Mutating a minibinder against an ACT domain-containing protein

The target was an ACT domain-containing protein from Methanobacteriales.

Target sequence: MRLNLVIELRDAPGQLVSVLEPLGSTGVNIVTVIHERDREYGPVVPVQLTVEGDRETLDAAIGRLQEQGVNIIEMDGAPLREKFTTILIGDIAEGDLQETVEAVNSVQGASVLDLSLRMSEGRSAARITVEAEHGSRDEVLRRINEAAMERNLLLVSEV

Starting binder sequence: SKAFEELKQELPEIAAALKKVMKGEDEDEAFDAIFKLTPELMAFAKKHGYPNIEVDPDDDDDDQ

This is the structural model for those sequences.
């Protein structure tokens, strides 16, 4: 079976080889590699890969890319989405949480999936679960961190 | 992360509670532990200069 991926690589010498070599060690057949070197858009370059193997081998290949920290942005033509959780701890005012939710929802490709607020004796903690296109994670975390710092809240985030 | 590994060493109960909240497990108990130890957590963050804490179960840094 075949899997089509789009990954992001740093535009630096040897980056493609450094990814393809471990990928091949999983036993997948690398059918197609499309590496466009147009530099007009920044320091990362999208690379299109078509790989072929059985389900177990394909899962291992995806796992290997993720272990290397390779940013997979599409799989079979669909943007790769991730879910991650943050916790805000401190004295949370009602409006602070709403502004944080609005800041997350303003990021393209991101939305708040779940929000749990707990309060006890002047102490508060909120769990915020976000679903985002993989490329949006850093922007979401930056906005939550700015909101937290502005309000003297401690941010705990899932890596 | 290094911050979380240090937290596990100094305040293991709250480190465990944070992981449970992240996973959505035993939430009432986990939040209660966080509330009980919030002053210690905030003091830990200020003492070590951590403006935020990243939870990473795959971190292979030293295990303080």
């Amino acid at each position: 079976m075949r899997l089509n991926l789009v990954i992001e690589l740093r535009d630096a010498p040897g980056q493609l080889v450094s990814v393809l070599e471990p990928l091949g060690s999983t036993g997948v057949n690398i059918v197609t590699v499309i590496h466009e070197r147009d530099r007009e858009y920044g320091p990362v370059v999208p690379v299109q890969l078509t790989v072929e193997g059985d389900r177990e081998t394909l899962d291992a290949a995806i796992g290997r890319l993720q272990e290397q920290g390779v940013n997979i942005i599409e799989m079979d033509g669909a943007p790769l989405r991730e879910k991650f959780t943050t916790i805000l701890i401190g004295d949370i005012a009602e409006g602070d949480l709403q502004e944080t939710v609005e800041a997350v929802n303003s990021v393209q490709g991101a939305s708040v999936l779940d929000l749990s607020l707990r309060m006890s004796e002047g102490r508060s903690a909120a769990r915020i679960t976000v679903e985002a296109e993989h490329g949006s994670r850093d922007e979401v975390l930056r906005r939550i961190n700015e909101a937290a710092m502005e309000r003297n809240l401690l941010l705990v985030s899932e890596v | 992360s290094k911050a979380f590994e240090e937290l596990k060493q100094e305040l293991p109960e709250i480190a465990a509670a944070l992981k449970k909240v992240m996973k959505g497990e035993d939430e009432d108990e986990a939040f209660d532990a966080i509330f009980k130890l919030t002053p210690e957590l905030m003091a830990f963050a200020k003492k070590h200069g951590y403006p935020n804490i990243e939870v990473d179960p795959d971190d292979d840094d030293d295990d303080q």

All structures and outcomes described here were computed, and none has been tested by experiment.

Step 1. L18W, A45L and P51F together had a strongly negative predicted effect. The binder's Leu18 had touched target Val156, and tryptophan also reached Ile89 and Leu154. Binder Leu45 kept the contact with target Leu154, while Phe51 stayed peripheral. However, binder Pro39 and Met42 lost target Arg123 and Leu154, respectively, so the added bulk may have displaced the binder's third helix.

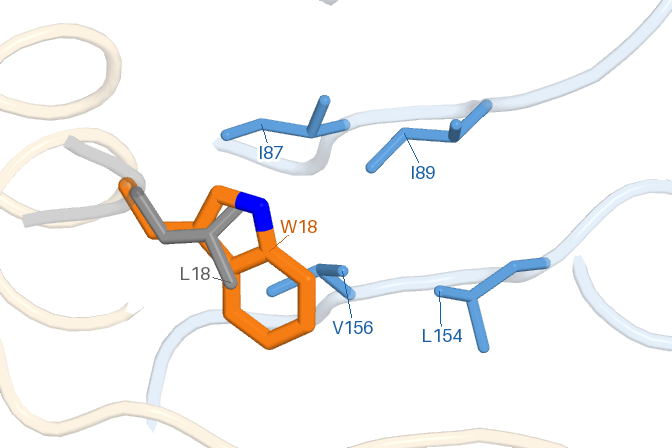
L18W near target Ile87, Ile89, Leu154 and Val156, with the old side chain gray, the new one orange and target residues blue. Throughout, dashed lines are the polar contacts of just the one model drawn; the description keeps to bonds found in a majority of the models.

Step 2. K36R left predicted binding about the same. Lysine and arginine carry the same charge, and either one only grazed target Arg123. The starting design remained the parent.

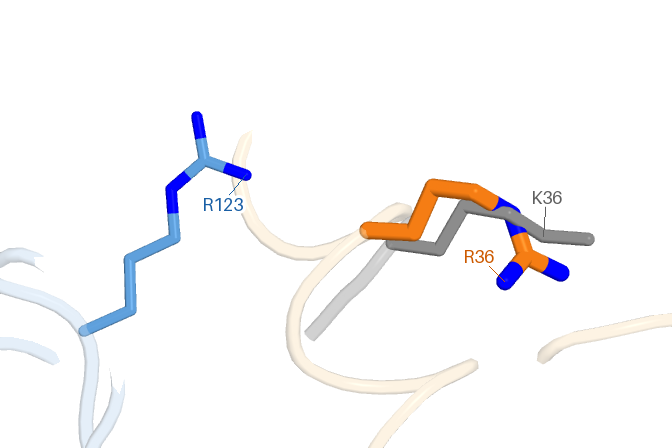
K36R beside target Arg123.

Step 3. With D56K, the modelled interface was no better and no worse. The binder's loop residue Asp56 had rested against target Val159, whereas lysine hardly reached it. Neither that contact nor the charge seemed to matter much.

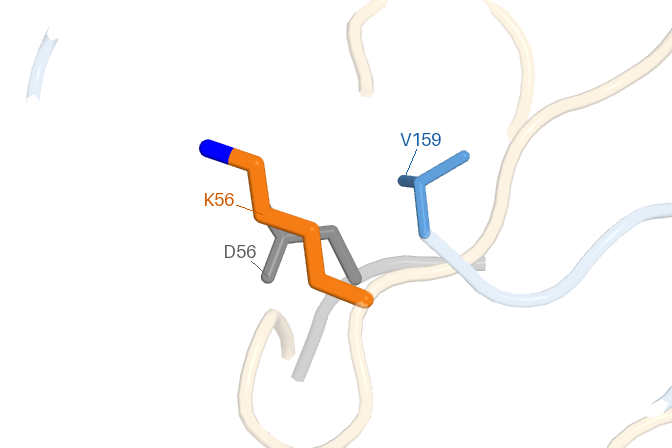
D56K beside target Val159.

Step 4. The predicted effect of V55I was neutral. Isoleucine added a contact with target Val156 and kept the binder strand's backbone hydrogen bonds to target Ser157 and Val159. Those bonds probably mattered more than the slightly larger side chain.

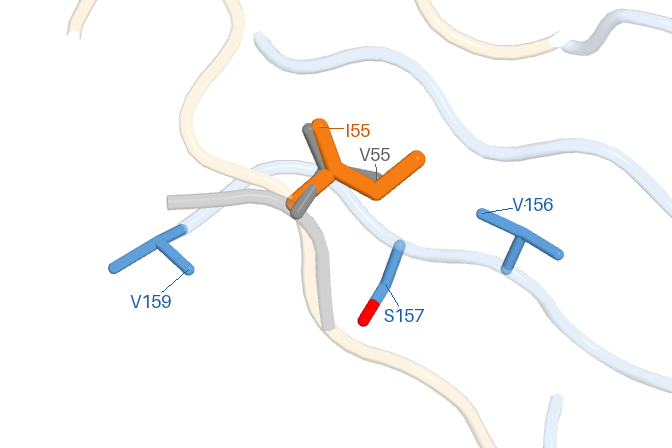
V55I with target Val156, Ser157 and Val159.

Step 5. N52I was predicted to bind about as well as the parent. The binder's Asn52 had lain against target Leu155, and isoleucine touched Asn145 too. Extra hydrophobic surface here brought no evident gain.

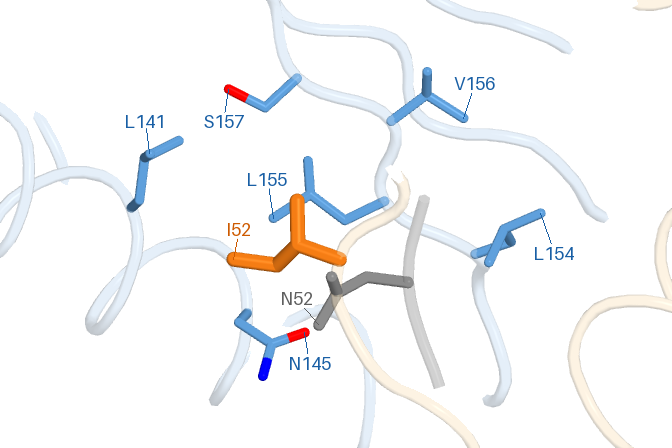
N52I among target Leu141, Asn145, Leu154 and Leu155.

Step 6. M22F, F35H, L41A and N52Q together made no appreciable predicted difference. Binder Phe22 covered the same target patch as methionine: Thr85, Ile87 and Val156 through Glu158. His35 gave up phenylalanine's contacts with target Met119 and Ala125 but hydrogen-bonded to Ser120. Binder Ala41 kept target Ile89 and lost Leu154, while Gln52 stayed on target Leu155. Gains and losses may have cancelled.

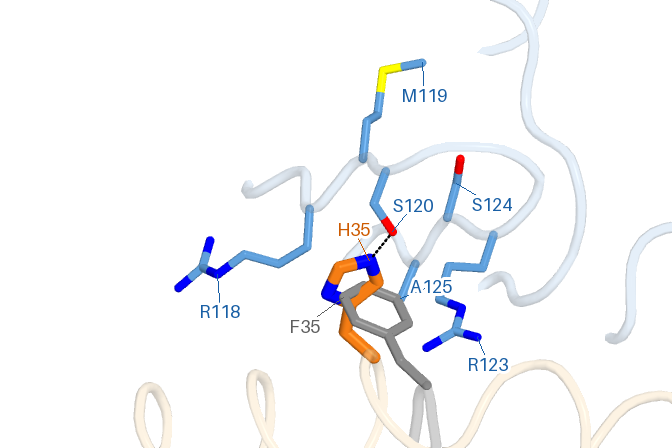
F35H beside target Arg118 to Ser120 and Arg123 to Ala125.

Step 7. The combination of E27W, F31S, F35V and E54H also left the modelled interface about level. Binder Trp27 traded salt bridges with target Arg118 and Arg127 for broad contact around Ser116 and Ala126. The smaller Ser31 and Val35 both lost target Ala125, though Ser31 hydrogen-bonded to target Arg118, as His54 did to target Ser157. This face of the target seemed to accept different mixtures of polar and nonpolar contact.

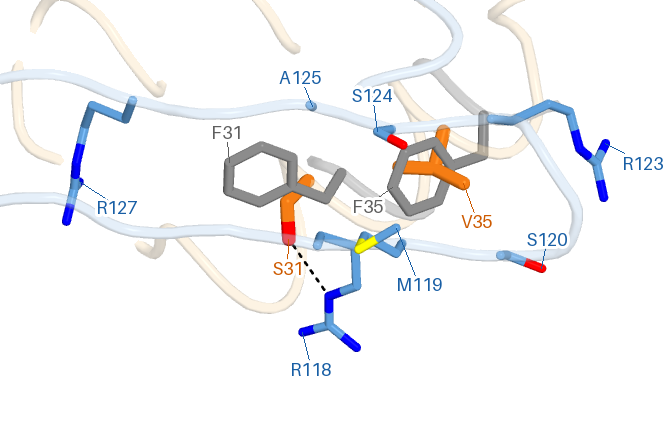
F35V and F31S with target Arg118, Ser120, Arg123, Ala125 and Arg127.

Step 8. The design with L18W, F35H, P39E and M42Q was expected to be a weaker binder. His35 again hydrogen-bonded to target Ser120, Glu39 formed a salt bridge with target Arg123, and Gln42 moved from target Leu154 to Ile89. Trp18 spread over target Ile87 and Val156 through Glu158, while binder Val21 lost Ile87 and Met22 lost both Ile87 and Val156. Tryptophan may have crowded out its neighbours, although it was never tested alone.

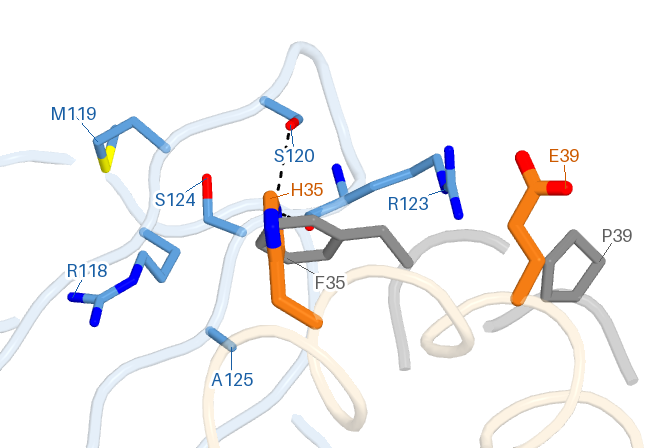
F35H and P39E with target Arg118, Ser120, Arg123 and Ala125.

Step 9. With V21E, T38D and V55L, the modelled interface deteriorated. Binder Glu21 and Asp38 formed salt bridges with target Arg127 and Arg123, respectively, and Leu55 preserved the strand pairing. But the new carboxylates also lay against target Ile87 and Ile89, and binder Ile34 lost Ile89. Placing charges on this hydrophobic patch may have cost more than the salt bridges returned.

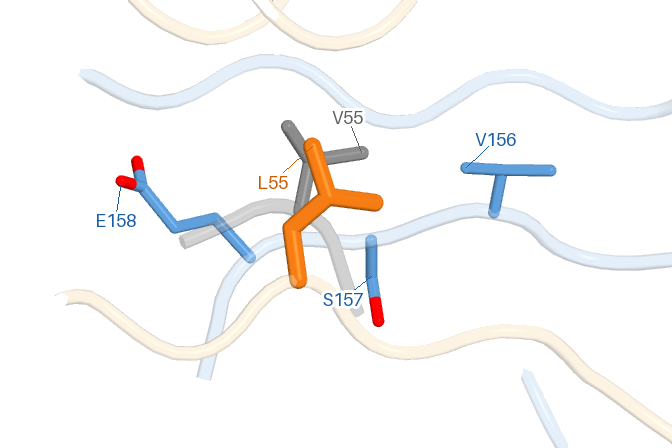
V55L with target Val156, Ser157 and Glu158.

Step 10. F31D left the predicted strength of binding essentially unchanged. The binder's aromatic ring had lain against target Arg118 and Ala125. Aspartate instead hydrogen-bonded to Ser116 and formed a salt bridge with Arg127, while binder Asp32 replaced Glu27 and Asp28 as the partner of target Arg118. Polar contacts apparently compensated for the lost ring.

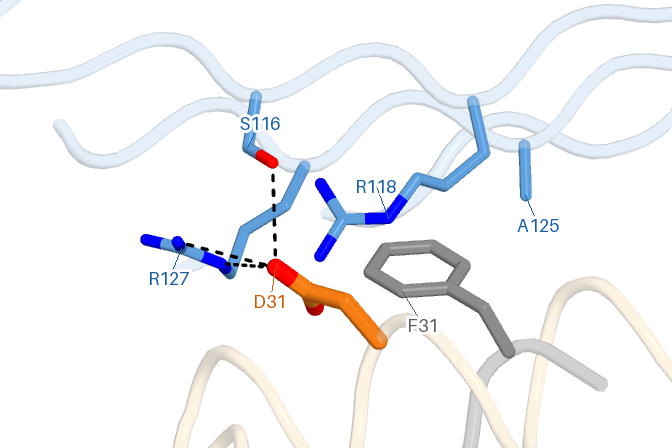
F31D among target Ser116, Arg118, Ala125 and Arg127.

Step 11. A45S was predicted to be neutral. The binder's Ala45 had sat against target Leu154, and the more polar serine only brushed it, suggesting that this small contact contributed little.

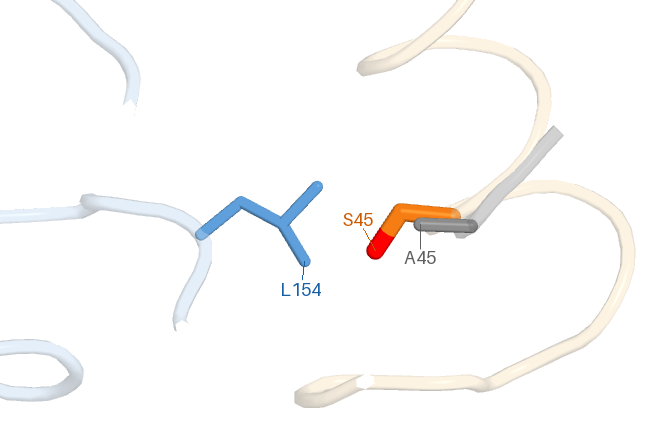
A45S beside target Leu154.

Step 12. The design carrying D28A, L41M and I53A was predicted to bind much worse. Binder Ala28 could not keep the salt bridge to target Arg118, and Met41 held target Leu154 but lost Ile89. Binder position 53 lost steady contact altogether, including its backbone hydrogen bonds to target Leu155 and Ser157. Alanine can make those bonds but favors strands less than isoleucine, so it may have loosened the pairing, though the other mutations could also have contributed.

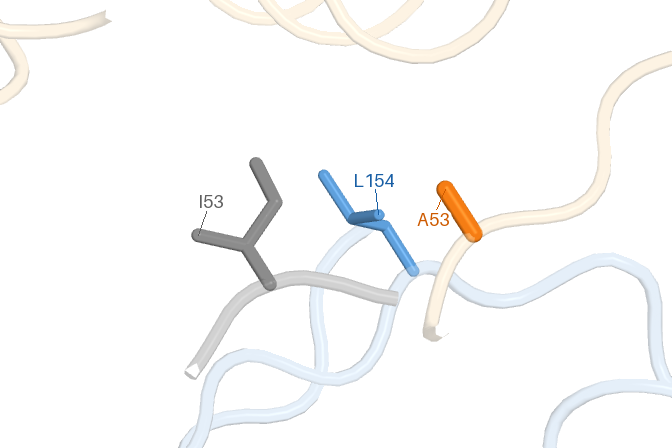
I53A near target Leu154, with the old binder laid onto the new pose.

Step 13. L18E had a positive predicted effect and became the new parent. Glutamate touched target Val156 just as leucine had, so its own contact did not explain the gain. Elsewhere, binder Asp28 switched its salt bridge from target Arg118 to Arg127, Glu27 exchanged its salt bridges for a backbone hydrogen bond to Arg127, and Phe31 reached target Ser116. The benefit may have come from a reseating of the binder's third helix.

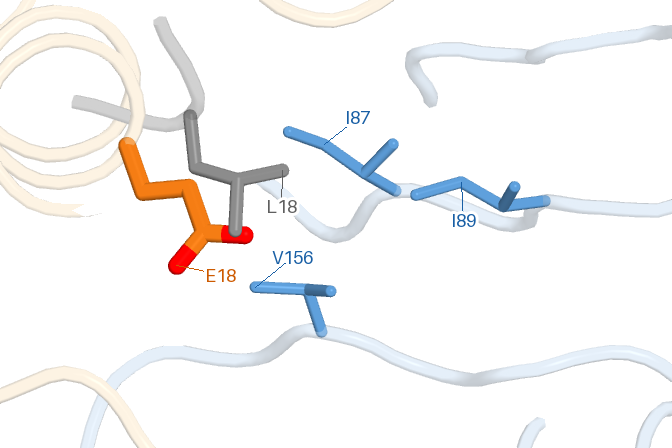
L18E near target Ile87, Ile89 and Val156.

Step 14. Adding T38A, N52R and P57V improved the modelled interface, and all three were carried forward. In the parent, binder Thr38 had touched target Ile89 and hydrogen-bonded to Arg123, but alanine lost the bond and most of the contact. Binder Arg52 and Val57 kept their predecessors' contacts with target Leu155 and Glu158, respectively, and Val55 gained one with target Ser157. The strand may have settled more closely, but the contacts singled out no mutation.

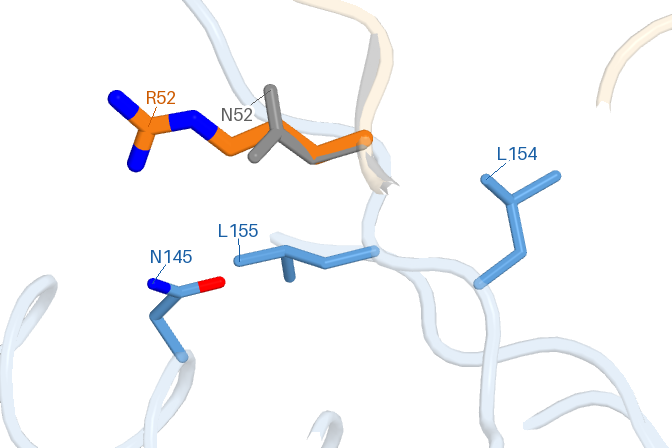
N52R with target Asn145, Leu154 and Leu155.

Step 15. M22T alone was expected to give a far weaker binder. Methionine had spanned target Thr85, Ile87 and Val156 through Glu158, whereas threonine made no lasting contact. A short, polar side chain apparently could not bridge these target strands, which pointed to binder position 22 as an anchor.

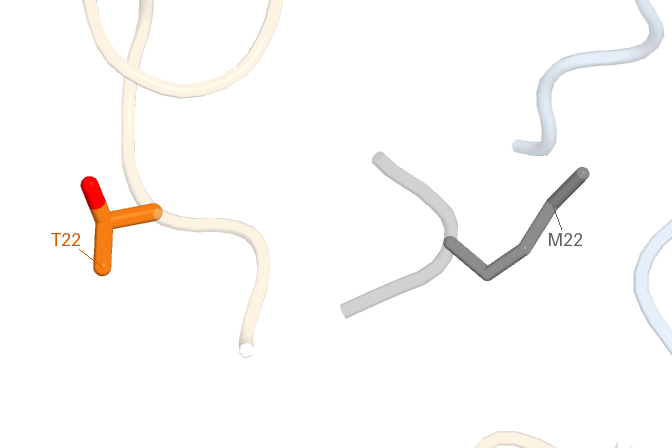
M22T, with the old binder laid onto the new pose and no target residue near enough to draw.

Step 16. With V21P, the modelled interface deteriorated sharply. The binder's Val21 had nestled against target Ile87 and Arg127, and proline held neither. Binder Glu18, Glu27 and Leu41 also lost contacts, while Phe31 and Ile34 moved onto target Ile87. Proline lacks the backbone amide hydrogen that a helix needs, so it probably distorted the binder's second helix.

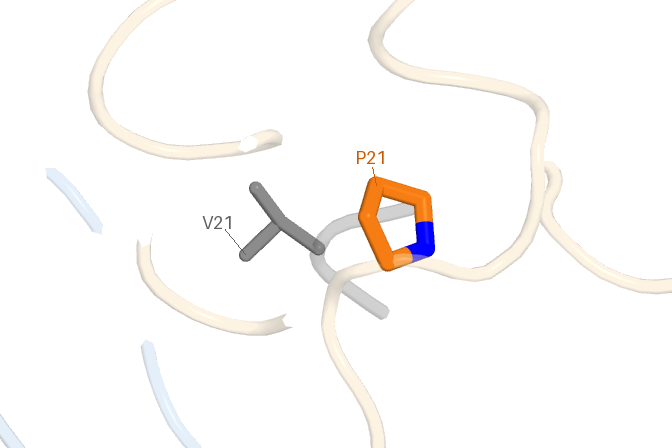
V21P, with the old binder laid onto the new pose and no target residue within drawing range.

Step 17. F4W, M22F, L41A and P51N together were predicted to bind better, giving a new parent. Binder position 4 stayed off the target, Phe22 retained methionine's contacts, and Ala41 kept target Ile89 but lost Leu154. Where Pro51 had only skimmed the target, asparagine hydrogen-bonded to target Asn145, touched Met149 and paired its backbone with Leu155. Binder Arg52 also gained a hydrogen bond to target Ser157, and Ile34 met target Ile87 and Ile89. Longer strand pairing was a plausible cause, since M22F and L41A had been part of the neutral step 6, but P51N was not isolated.

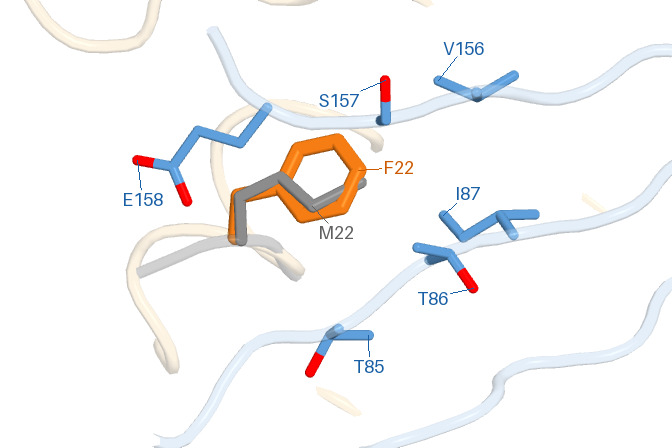
M22F with target Thr85, Ile87, Val156, Ser157 and Glu158.

Step 18. The predicted effect of F31D, R52M, I53F and D56W was strongly negative. Binder Phe31 had by now covered target Ser116, Arg118 and Ala125 through Arg127, while aspartate kept only Ser116 and Arg127. Met52 lost the hydrogen bond to target Ser157, Phe53 kept the strand pairing and added target Val156, and Trp56 leaned on target Val159. Binder Glu27 also came close to the like charge of target Asp114. F31D had been neutral in step 10, so the loss may have reflected either the changed parent or the accompanying mutations.

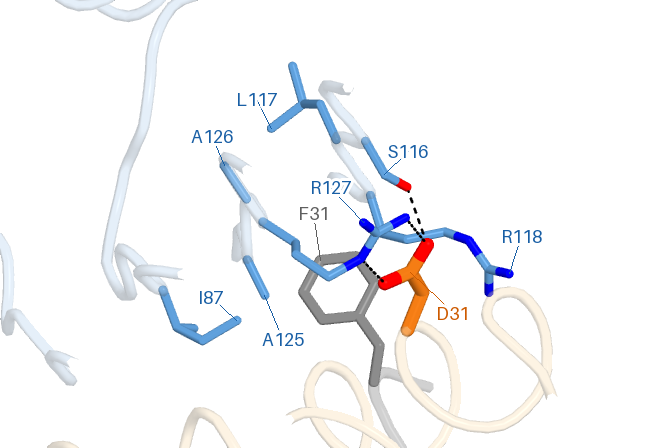
F31D with target Ser116, Arg118, Ala125, Ala126 and Arg127.

Step 19. P39R was predicted to bind much worse. Arginine kept proline's contact with target Arg123 and added a hydrogen bond to the backbone of target Glu121, so the contacts did not account for the loss. Proline may have helped shape the binder's third helix, or the new positive charge may have been unwelcome beside target Arg123.

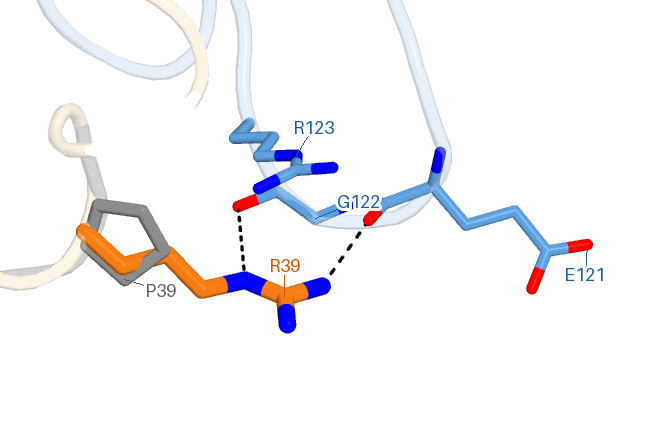
P39R beside target Glu121, Gly122 and Arg123.

The best design was the one from step 17, which carried F4W, L18E, M22F, T38A, L41A, P51N, N52R and P57V. It was predicted to bind far better than the starting design, and its interface was modelled with confidence.

Final binder sequence: SKAWEELKQELPEIAAAEKKVFKGEDEDEAFDAIFKLAPEAMAFAKKHGYNRIEVDVDDDDDDQ

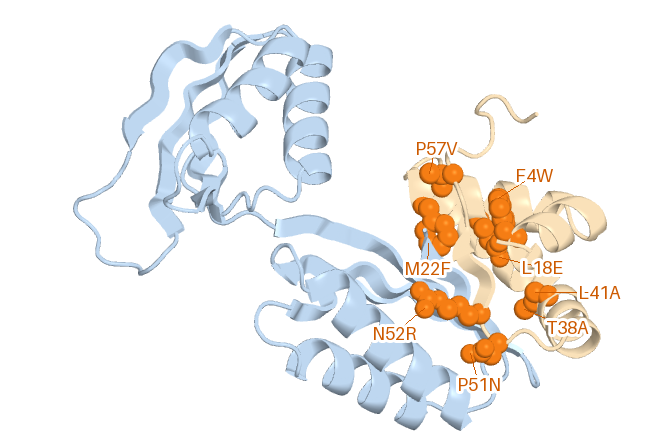
The final complex, with the target pale blue, the binder pale orange and side chains that differ from the start as orange spheres.

The predictions favored a binder that paired a strand with target Leu155, Ser157 and Val159 and covered the neighbouring hydrophobic patch of Ile87, Ile89, Leu154 and Val156. Binder Asn51, Ile53 and Val55 supplied the backbone pairing, supported by Arg52. Position 22 called for a large nonpolar side chain, methionine or phenylalanine, with Val21 and Ile34 alongside. Glutamate was preferred to leucine at binder position 18, for reasons that remained unclear.

The target face around Arg118, Arg123 and Arg127 was more tolerant. The best design met it with Phe31, Phe35 and the acidic Asp28 and Asp32, although polar replacements for the rings were accepted in the starting design.

The clearest mutations to avoid were M22T, V21P and P39R, each strongly unfavorable alone in the predictions. Tryptophan at binder position 18, alanine or phenylalanine at 53, and acidic residues at 21 and 38 were suspect too, but were seen only in combinations. Additional contacts or salt bridges did not by themselves ensure better predicted binding.